Scientist: An arginine sits in a loop beside the helices of this site, on a DUF4258 domain-containing protein from Gemmatimonadota. The binder is a nanobody, numbered sequentially along its chain.

The target is: MGFSEAKRVVVAALRKGNFEHEARETLAEKNLLAVGDVDASEVAGLVLKTRSEDYGESPHHWDQSVVVHTFTPTVREERWYIKVYFVETDGEDRKAMFISVHRAGD

The starting nanobody is: QVQLVESGGGLVQAGGSLRLSCAASRSTVDFIQWGWYRQAPGKQRELVADILGSSMTDYADSVKGRFTIARDNAKNTAYLQMNSLKPEDTAVYYCNATPFDESGTELWGQGTQVTVSS

Structure prediction before any mutation:
Amino acid sequence: MGFSEAKRVVVAALRKGNFEHEARETLAEKNLLAVGDVDASEVAGLVLKTRSEDYGESPHHWDQSVVVHTFTPTVREERWYIKVYFVETDGEDRKAMFISVHRAGD
Amino acid sequence: QVQLVESGGGLVQAGGSLRLSCAASRSTVDFIQWGWYRQAPGKQRELVADILGSSMTDYADSVKGRFTIARDNAKNTAYLQMNSLKPEDTAVYYCNATPFDESGTELWGQGTQVTVSS
């Protein structure tokens, strides 16, 4: 899955509310979407403002068959860090699983 | 086809106030972002203010403390409250908006003239 498709799928998941958050010890520090400090439309905007050079893919730490998509846009002079992967639920809708949604230095 | 229509421009004396509005016509979609830009004759278009999501705002340094952007999602409308106007605020003001869809394509209005006399 390339940059353009990853962007499209994340924004669609955010628009539909079809997302959850990976369980982590430090959600409040690493996932501002999970704790409600940013909303879904703010995250969609951050993803859409990401340039292709600020996008990457990597294997998930716990399951190397899962691709983690990383978006690092700079918006309003602040660098954001957004990490997400997708889980198929019934073959049509992909749920987005957010690992990170925070400013750099969090 | 969604269109953005600006209103509220006009002629005002320095120190006065205006409120610009930007309405999205025939729209049933939400918007990720609204913004206001301005362009004076012979100059490049510049960002004045924008709002991303519900609360993530940004302002040009030249308007901080004087201008406020707001949005009303029920009306698919954005506002720019412009207080303490100065002659250097004279420009055509354009709104833009990004629909909450997968394309991320920005829409632009046709512009509204603001003229501030000394």
């Amino acid at each position: 899955m390339g940059f353009s498709e990853a962007k499209r799928v994340v924004v669609a998941a955010l628009r539909k509310g079809n997302f959850e958050h990976e369980a982590r010890e430090t959600l409040a520090e690493k996932n501002l979407l999970a704790v409600g400090d940013v909303d879904a439309s703010e995250v969609a905007g951050l993803v859409l403002k990401t340039r292709s050079e600020d996008y990457g893919e990597s294997p998930h730490h716990w399951d190397q068959s899962v691709v983690v998509h990383t978006f690092t846009p700079t918006v309003r002079e602040e660098r954001w860090y957004i990490k997400v992967y997708f889980v198929e639920t019934d073959g049509e809708d992909r749920k987005a699983m957010f690992i990170s949604v925070h400013r750099a230095g969090d | 086809q969604v269109q953005l229509v600006e209103s509220g421009g006009g002629l005002v004396q320095a120190g006065g106030s205006l409120r610009l509005s930007c309405a999205a016509s025939r729209s049933t979609v939400d918007f990720i972002q609204w913004g206001w830009y301005r362009q004076a004759p012979g100059k490049q278009r510049e960002l004045v203010a924008d709002i991303l999501g519900s609360s993530m705002t940004d302002y040009a340094d030249s308007v901080k403390g004087r201008f406020t952007i707001a949005r009303d999602n029920a009306k698919n409308t954005a506002y720019l409250q412009m207080n303490s106007l100065k002659p250097e605020d004279t420009a055509v003001y354009y709104c833009n908006a990004t629909p909450f869809d997968e394309s991320g394509t920005e829409l632009w209005g046709q512009g509204t003239q603001v003229t501030v006399s000394s």

How do they meet?

Colleague: Every structure and outcome here is computed by prediction, not measured. That arginine, the target's Arg76, pairs with Asp50 in the binder's CDR2, while CDR3 lies against the target's helices.

Scientist: What does Met56→Asn do in CDR2?

Colleague: It is expected to enhance affinity, and becomes the working design. Methionine rests against the target's Glu42 and Trp80, hydrogen bonding only through its backbone. Asparagine's amide bonds to the target's Glu42 and Arg76, which probably suits these charged neighbors better, although binder residues Ser55 and Thr57 lose hydrogen bonds.

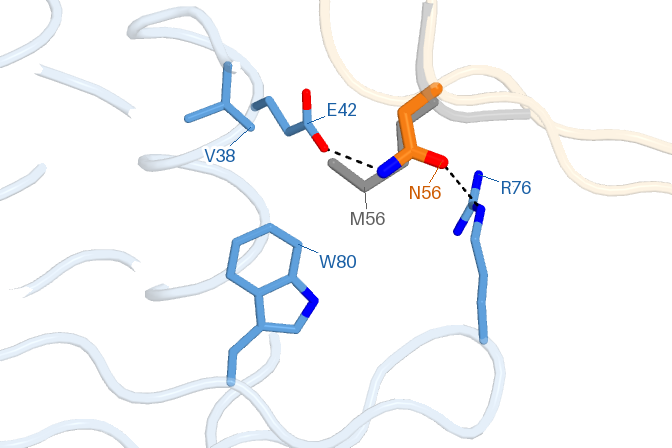
Met56→Asn, with the old side chain gray, the new one orange, and target residues Val38, Glu42, Arg76 and Trp80 blue. Throughout, dashed lines are the polar contacts of just the one model drawn; some don't hold up in repeat predictions, and the text doesn't count them.

Scientist: And Asp58→Glu/Phe100→Tyr, in CDR2 and CDR3?

Colleague: Predicted affinity falls. Glutamate adds a salt bridge to the target's Arg76, which aspartate only leans on. Phenylalanine nestles among the target's Val11, Leu14, Arg15, Ala40, Ser41 and Ala44, and tyrosine loses Leu14 and Ala40. Its hydroxyl may suit this largely nonpolar patch poorly, but either mutation could be responsible.

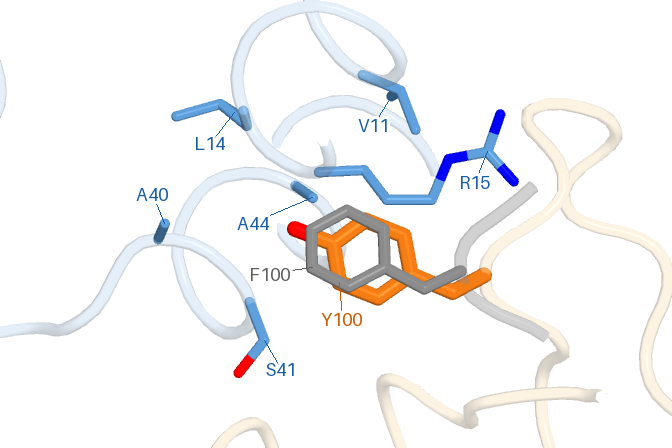
Phe100→Tyr among target residues Val11, Leu14, Arg15, Ala40, Ser41 and Ala44.

Scientist: What about Leu52→Gly in CDR2?

Colleague: That is expected to reduce affinity sharply. Leucine lies on the target's helix at Glu42, Gly45 and Leu46, and with glycine the nanobody cannot be placed reliably. Removing the side chain presumably costs that packing and may loosen the loop.

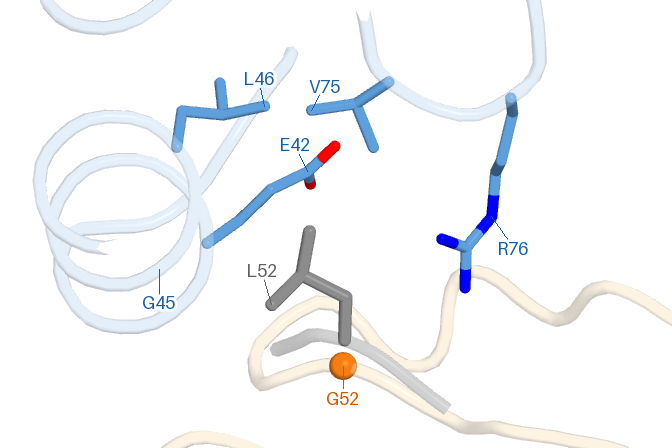
Leu52→Gly, overlaid on the earlier design's pose, with target residues Glu42, Gly45 and Leu46.

Scientist: How does Gln33→Glu/Ser54→Arg fare?

Colleague: The pair is expected to enhance affinity, and both mutations join the working design. In CDR1, glutamine has no lasting partner, whereas glutamate forms a salt bridge with the target's Lys49. In CDR2, arginine replaces serine's side-chain hydrogen bond to the target's Asp39 with a salt bridge, keeping the backbone bond. Each new charge meets its opposite, so either or both may help.

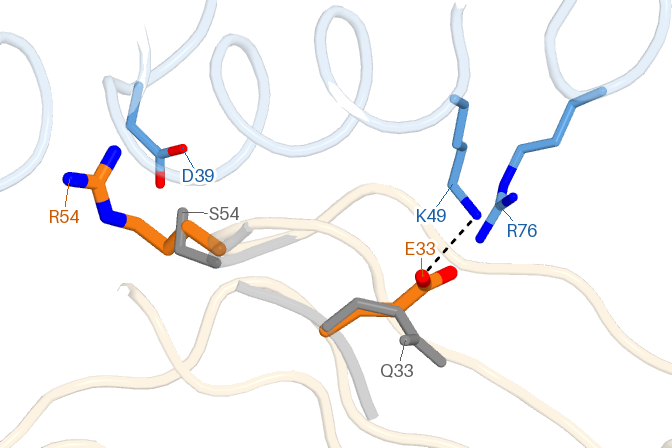
Gln33→Glu/Ser54→Arg with target residues Asp39, Lys49 and Arg76.

Scientist: Then Arg54→Lys?

Colleague: Expected affinity is about the same, so arginine stays. Lysine gives up the salt bridge to the target's Asp39 but still lies against it, and hydrogen bonds to the target's backbone at Gly36. This loop seems to accept either long, positive side chain.

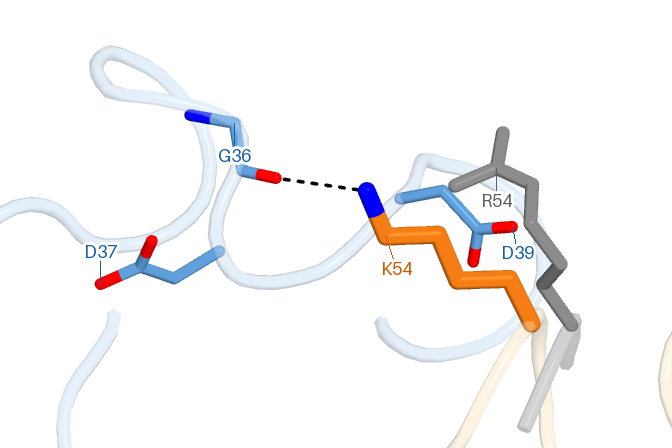
Arg54→Lys beside target residues Gly36, Asp37 and Asp39.

Scientist: What happens with Asp50→Glu in CDR2?

Colleague: It is expected to reduce affinity. Both acids form a salt bridge with the target's Arg76, but glutamate also presses against it, and the binder's Asn56 loses its backbone hydrogen bond to that arginine. The extra length may disturb the arrangement around their shared partner.

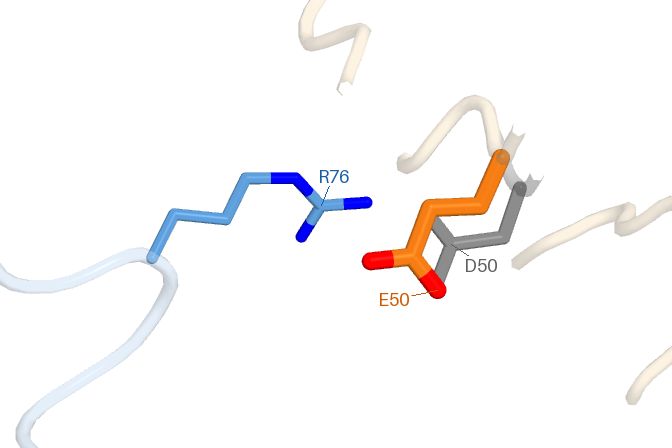
Asp50→Glu beside the target's Arg76.

Scientist: And Gly53→Arg/Phe100→Asp?

Colleague: A large reduction in affinity is expected, with no dependable bound arrangement. Gly53 in CDR2 only grazes the target's Asp39, Ser41 and Glu42, and there may be little room for arginine. Aspartate would put a charge where the phenyl ring covers nonpolar side chains. Either could be costly.

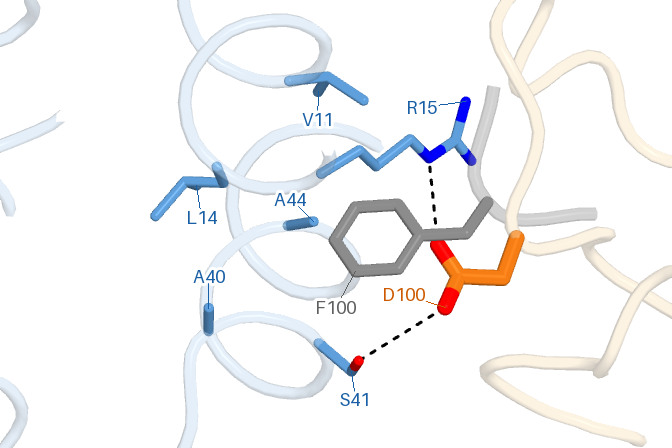
Phe100→Asp with target residues including Val11, Leu14 and Ala44.

Scientist: What of Gly53→Ile/Phe100→Tyr?

Colleague: This too is expected to reduce affinity greatly. The complex is too uncertain to show new contacts. Branched isoleucine may crowd the target or restrict a turn that glycine allows, but its effect cannot be separated from tyrosine's.

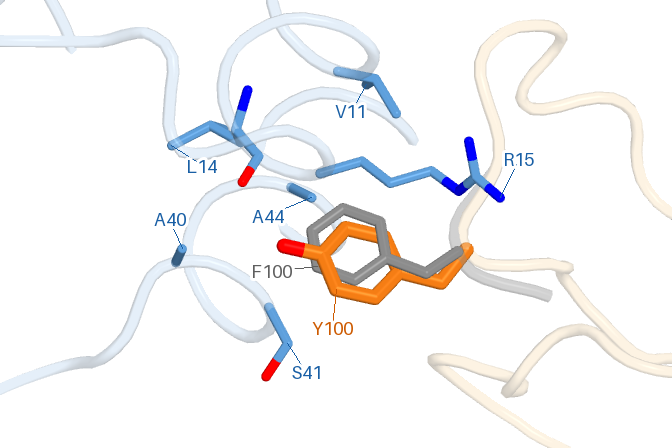
Phe100→Tyr with target residues including Leu14, Arg15 and Ala40.

Scientist: How about Leu52→Phe?

Colleague: Predicted affinity drops steeply. In the working design, leucine rests on the target's Glu42, and the ring additionally reaches Gly45, Leu46 and Lys49. However, the binder's Asn56 loses its hold on the target's Glu42, and the binder's Arg54 loses its backbone bond to the target's Asp39. The added bulk seems to displace polar neighbors, so touching more of the target need not help.

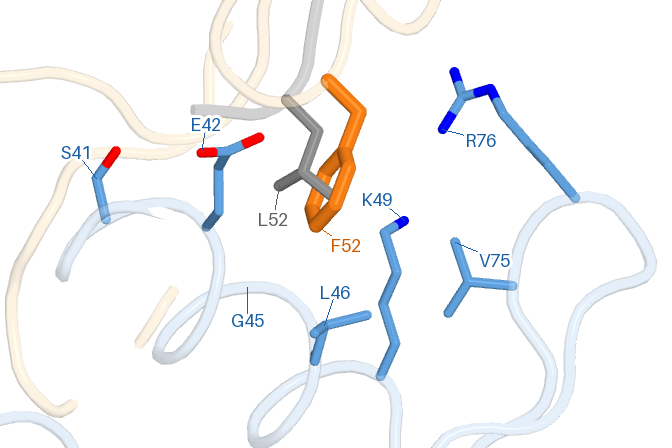
Leu52→Phe with target residues Glu42, Gly45, Leu46 and Lys49.

Scientist: What does Glu33→Gln/Asn56→Met give?

Colleague: Restoring these starting residues is expected to reduce affinity greatly. Glutamine forfeits the salt bridge to the target's Lys49. Methionine lies against the target's Glu42, Leu46 and Trp80, without asparagine's hydrogen bonds to Glu42 and Arg76. The binder's Arg54 gains a salt bridge to that same Glu42, apparently too little to compensate.

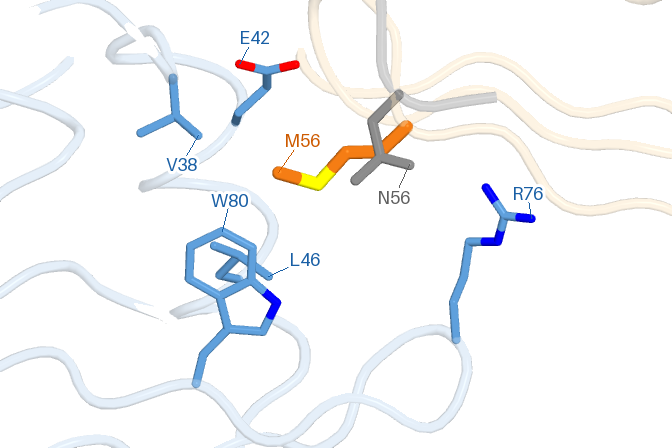
Asn56→Met with target residues Glu42, Leu46, Arg76 and Trp80.

Scientist: And Asn56→His/Phe100→Met?

Colleague: Affinity is expected to be far lower, and no trustworthy placement emerges. Histidine may not reproduce asparagine's hydrogen bonds to the target's Glu42 and Arg76, and flexible methionine may fill the helical patch less well than a flat ring. Their separate shares are unknown.

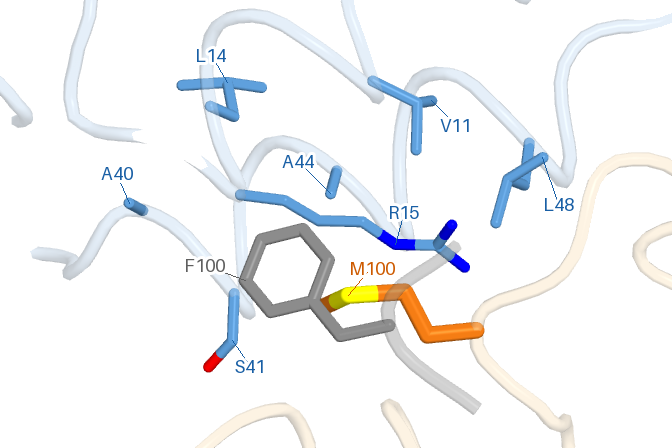
Phe100→Met with target residues including Val11, Leu14, Ala44 and Leu48.

Scientist: What about Asp101→Ser/Glu106→Gln, both in CDR3?

Colleague: This variant is expected to enhance affinity and becomes the working design. The contacts do not explain why. Binder position 101 skims the target's Val11 and Arg15 before and after, with serine also brushing Leu48, and position 106 has no stable partner either way. The binder's Arg54 even loses its salt bridge to the target's Asp39.

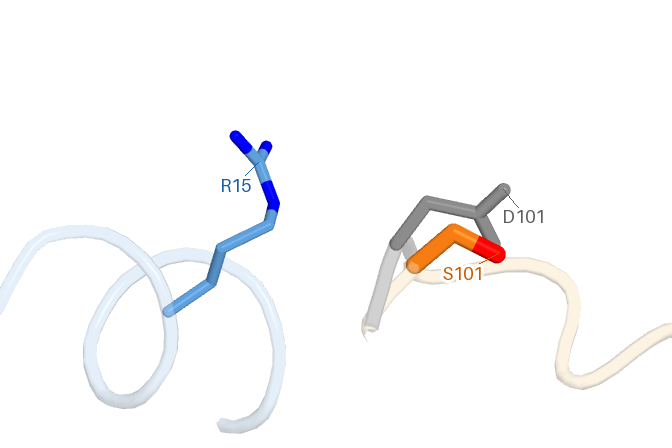
Asp101→Ser near the target's Arg15.

Scientist: How does Arg54→Gly compare?

Colleague: A reduction in affinity is expected. Glycine keeps the backbone hydrogen bond to the target's Asp39 but loses arginine's bond to the target's backbone at Gly36. Lysine can make that bond too, suggesting that a long hydrogen bond donor is useful here.

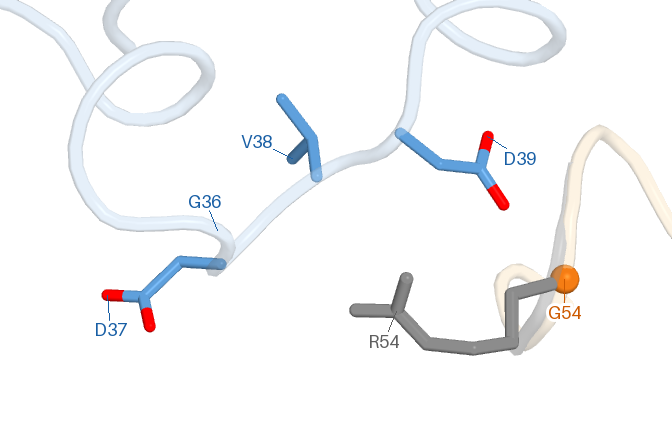
Arg54→Gly beside target residues Gly36, Asp37, Val38 and Asp39.

Scientist: And Glu33→Trp/Ile51→Leu?

Colleague: Together they are expected to reduce affinity markedly. Glutamate now forms salt bridges with the target's Lys49 and Arg76. Tryptophan lies against both, and against neighboring Val75, but cannot pair with their charges. The binder's Arg54 also loses its bond to the target's Gly36. Position 51 in CDR2 hardly meets the target either way, so the lost acid is the likelier cause, though it is not isolated.

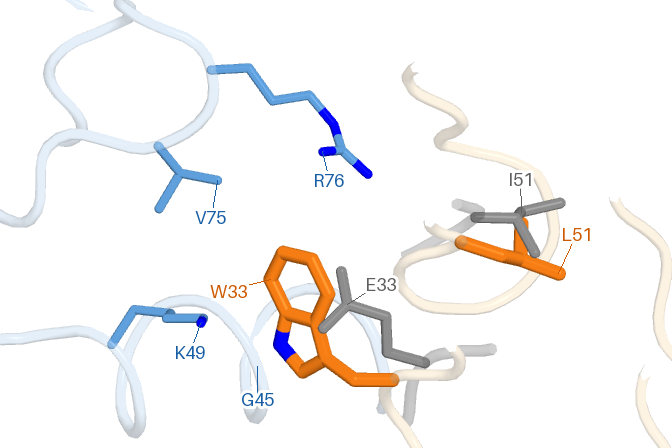
Glu33→Trp/Ile51→Leu with target residues Gly45, Lys49, Val75 and Arg76.

Scientist: What comes of Arg54→Glu/Phe100→Tyr?

Colleague: Much weaker binding is predicted. Glutamate loses the bond to the target's Gly36 and sits beside its Asp39, where like charges probably repel. Tyrosine bonds to the target's backbone at Ser41 but again loses Leu14 and Ala40. The binder's Glu102 also lets go of the target's Ala12 and Arg15. Both mutations may contribute.

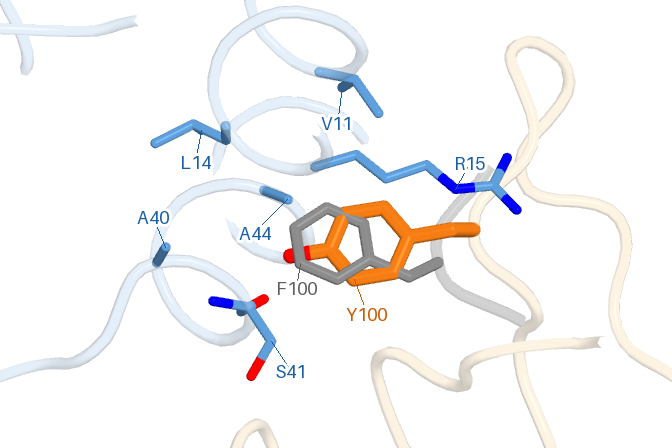
Phe100→Tyr with target residues including Leu14, Ala40 and Ser41.

Scientist: And Arg54→Lys/Gly104→Leu?

Colleague: That is expected to leave affinity essentially unchanged, so neither mutation is kept. Lysine preserves arginine's bonds to the target's Gly36 and Asp39. In CDR3, leucine settles against the target's Leu48, which glycine only brushes. The binder's Phe100 gains a backbone bond to the target's Arg15, while the binder's Glu102 loses its salt bridge there, so gains and losses may cancel.

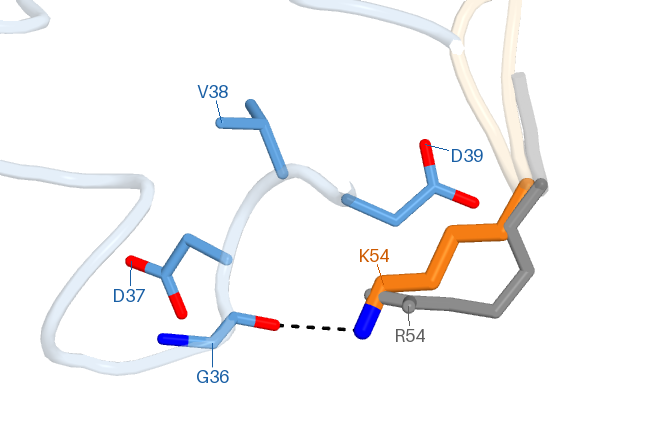
Arg54→Lys with target residues Gly36, Asp37, Val38 and Asp39.

Scientist: Which design is best overall?

Colleague: The one carrying Gln33→Glu/Ser54→Arg/Met56→Asn/Asp101→Ser/Glu106→Gln. Its predicted affinity is far above the starting nanobody's, and its interface is modelled with confidence.

Its sequence is: QVQLVESGGGLVQAGGSLRLSCAASRSTVDFIEWGWYRQAPGKQRELVADILGRSNTDYADSVKGRFTIARDNAKNTAYLQMNSLKPEDTAVYYCNATPFSESGTQLWGQGTQVTVSS

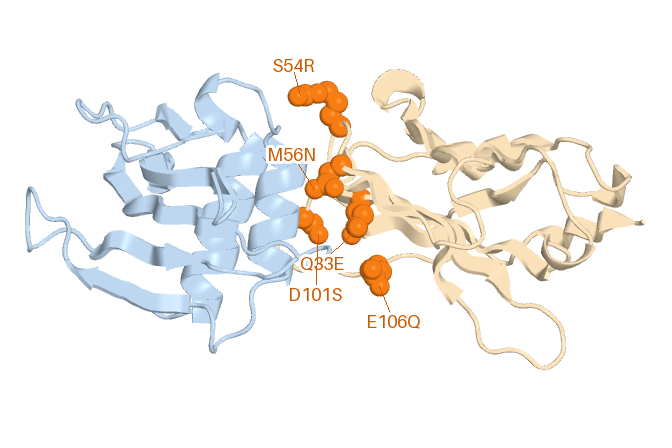
The final complex, with the target pale blue, the binder pale orange, and side chains that differ from the start as orange spheres.

Scientist: So what does this target want from a binder?

Colleague: The predictions favor a polar network beside a hydrophobic anchor. In the network, the binder's Glu33 and Asp50 supply acids for the target's Arg76, with Glu33 also reaching the target's Lys49. A small amide at binder position 56 links the target's Glu42 and Arg76, and arginine or lysine at 54 reaches the target's loop at Gly36. Binder position 52 does best with medium-sized leucine. The apparent anchor is the binder's Phe100, set against the target's helices, although it is only ever changed alongside another residue. Neutral residues at binder positions 101 and 106 are favored as a pair, for unclear reasons.

The predictions disfavor glycine or phenylalanine at binder position 52, a longer acid at 50 and glycine at 54. On evidence from paired mutations only, they also argue against replacing the binder's Glu33, Gly53 or Phe100, or putting an acid at 54.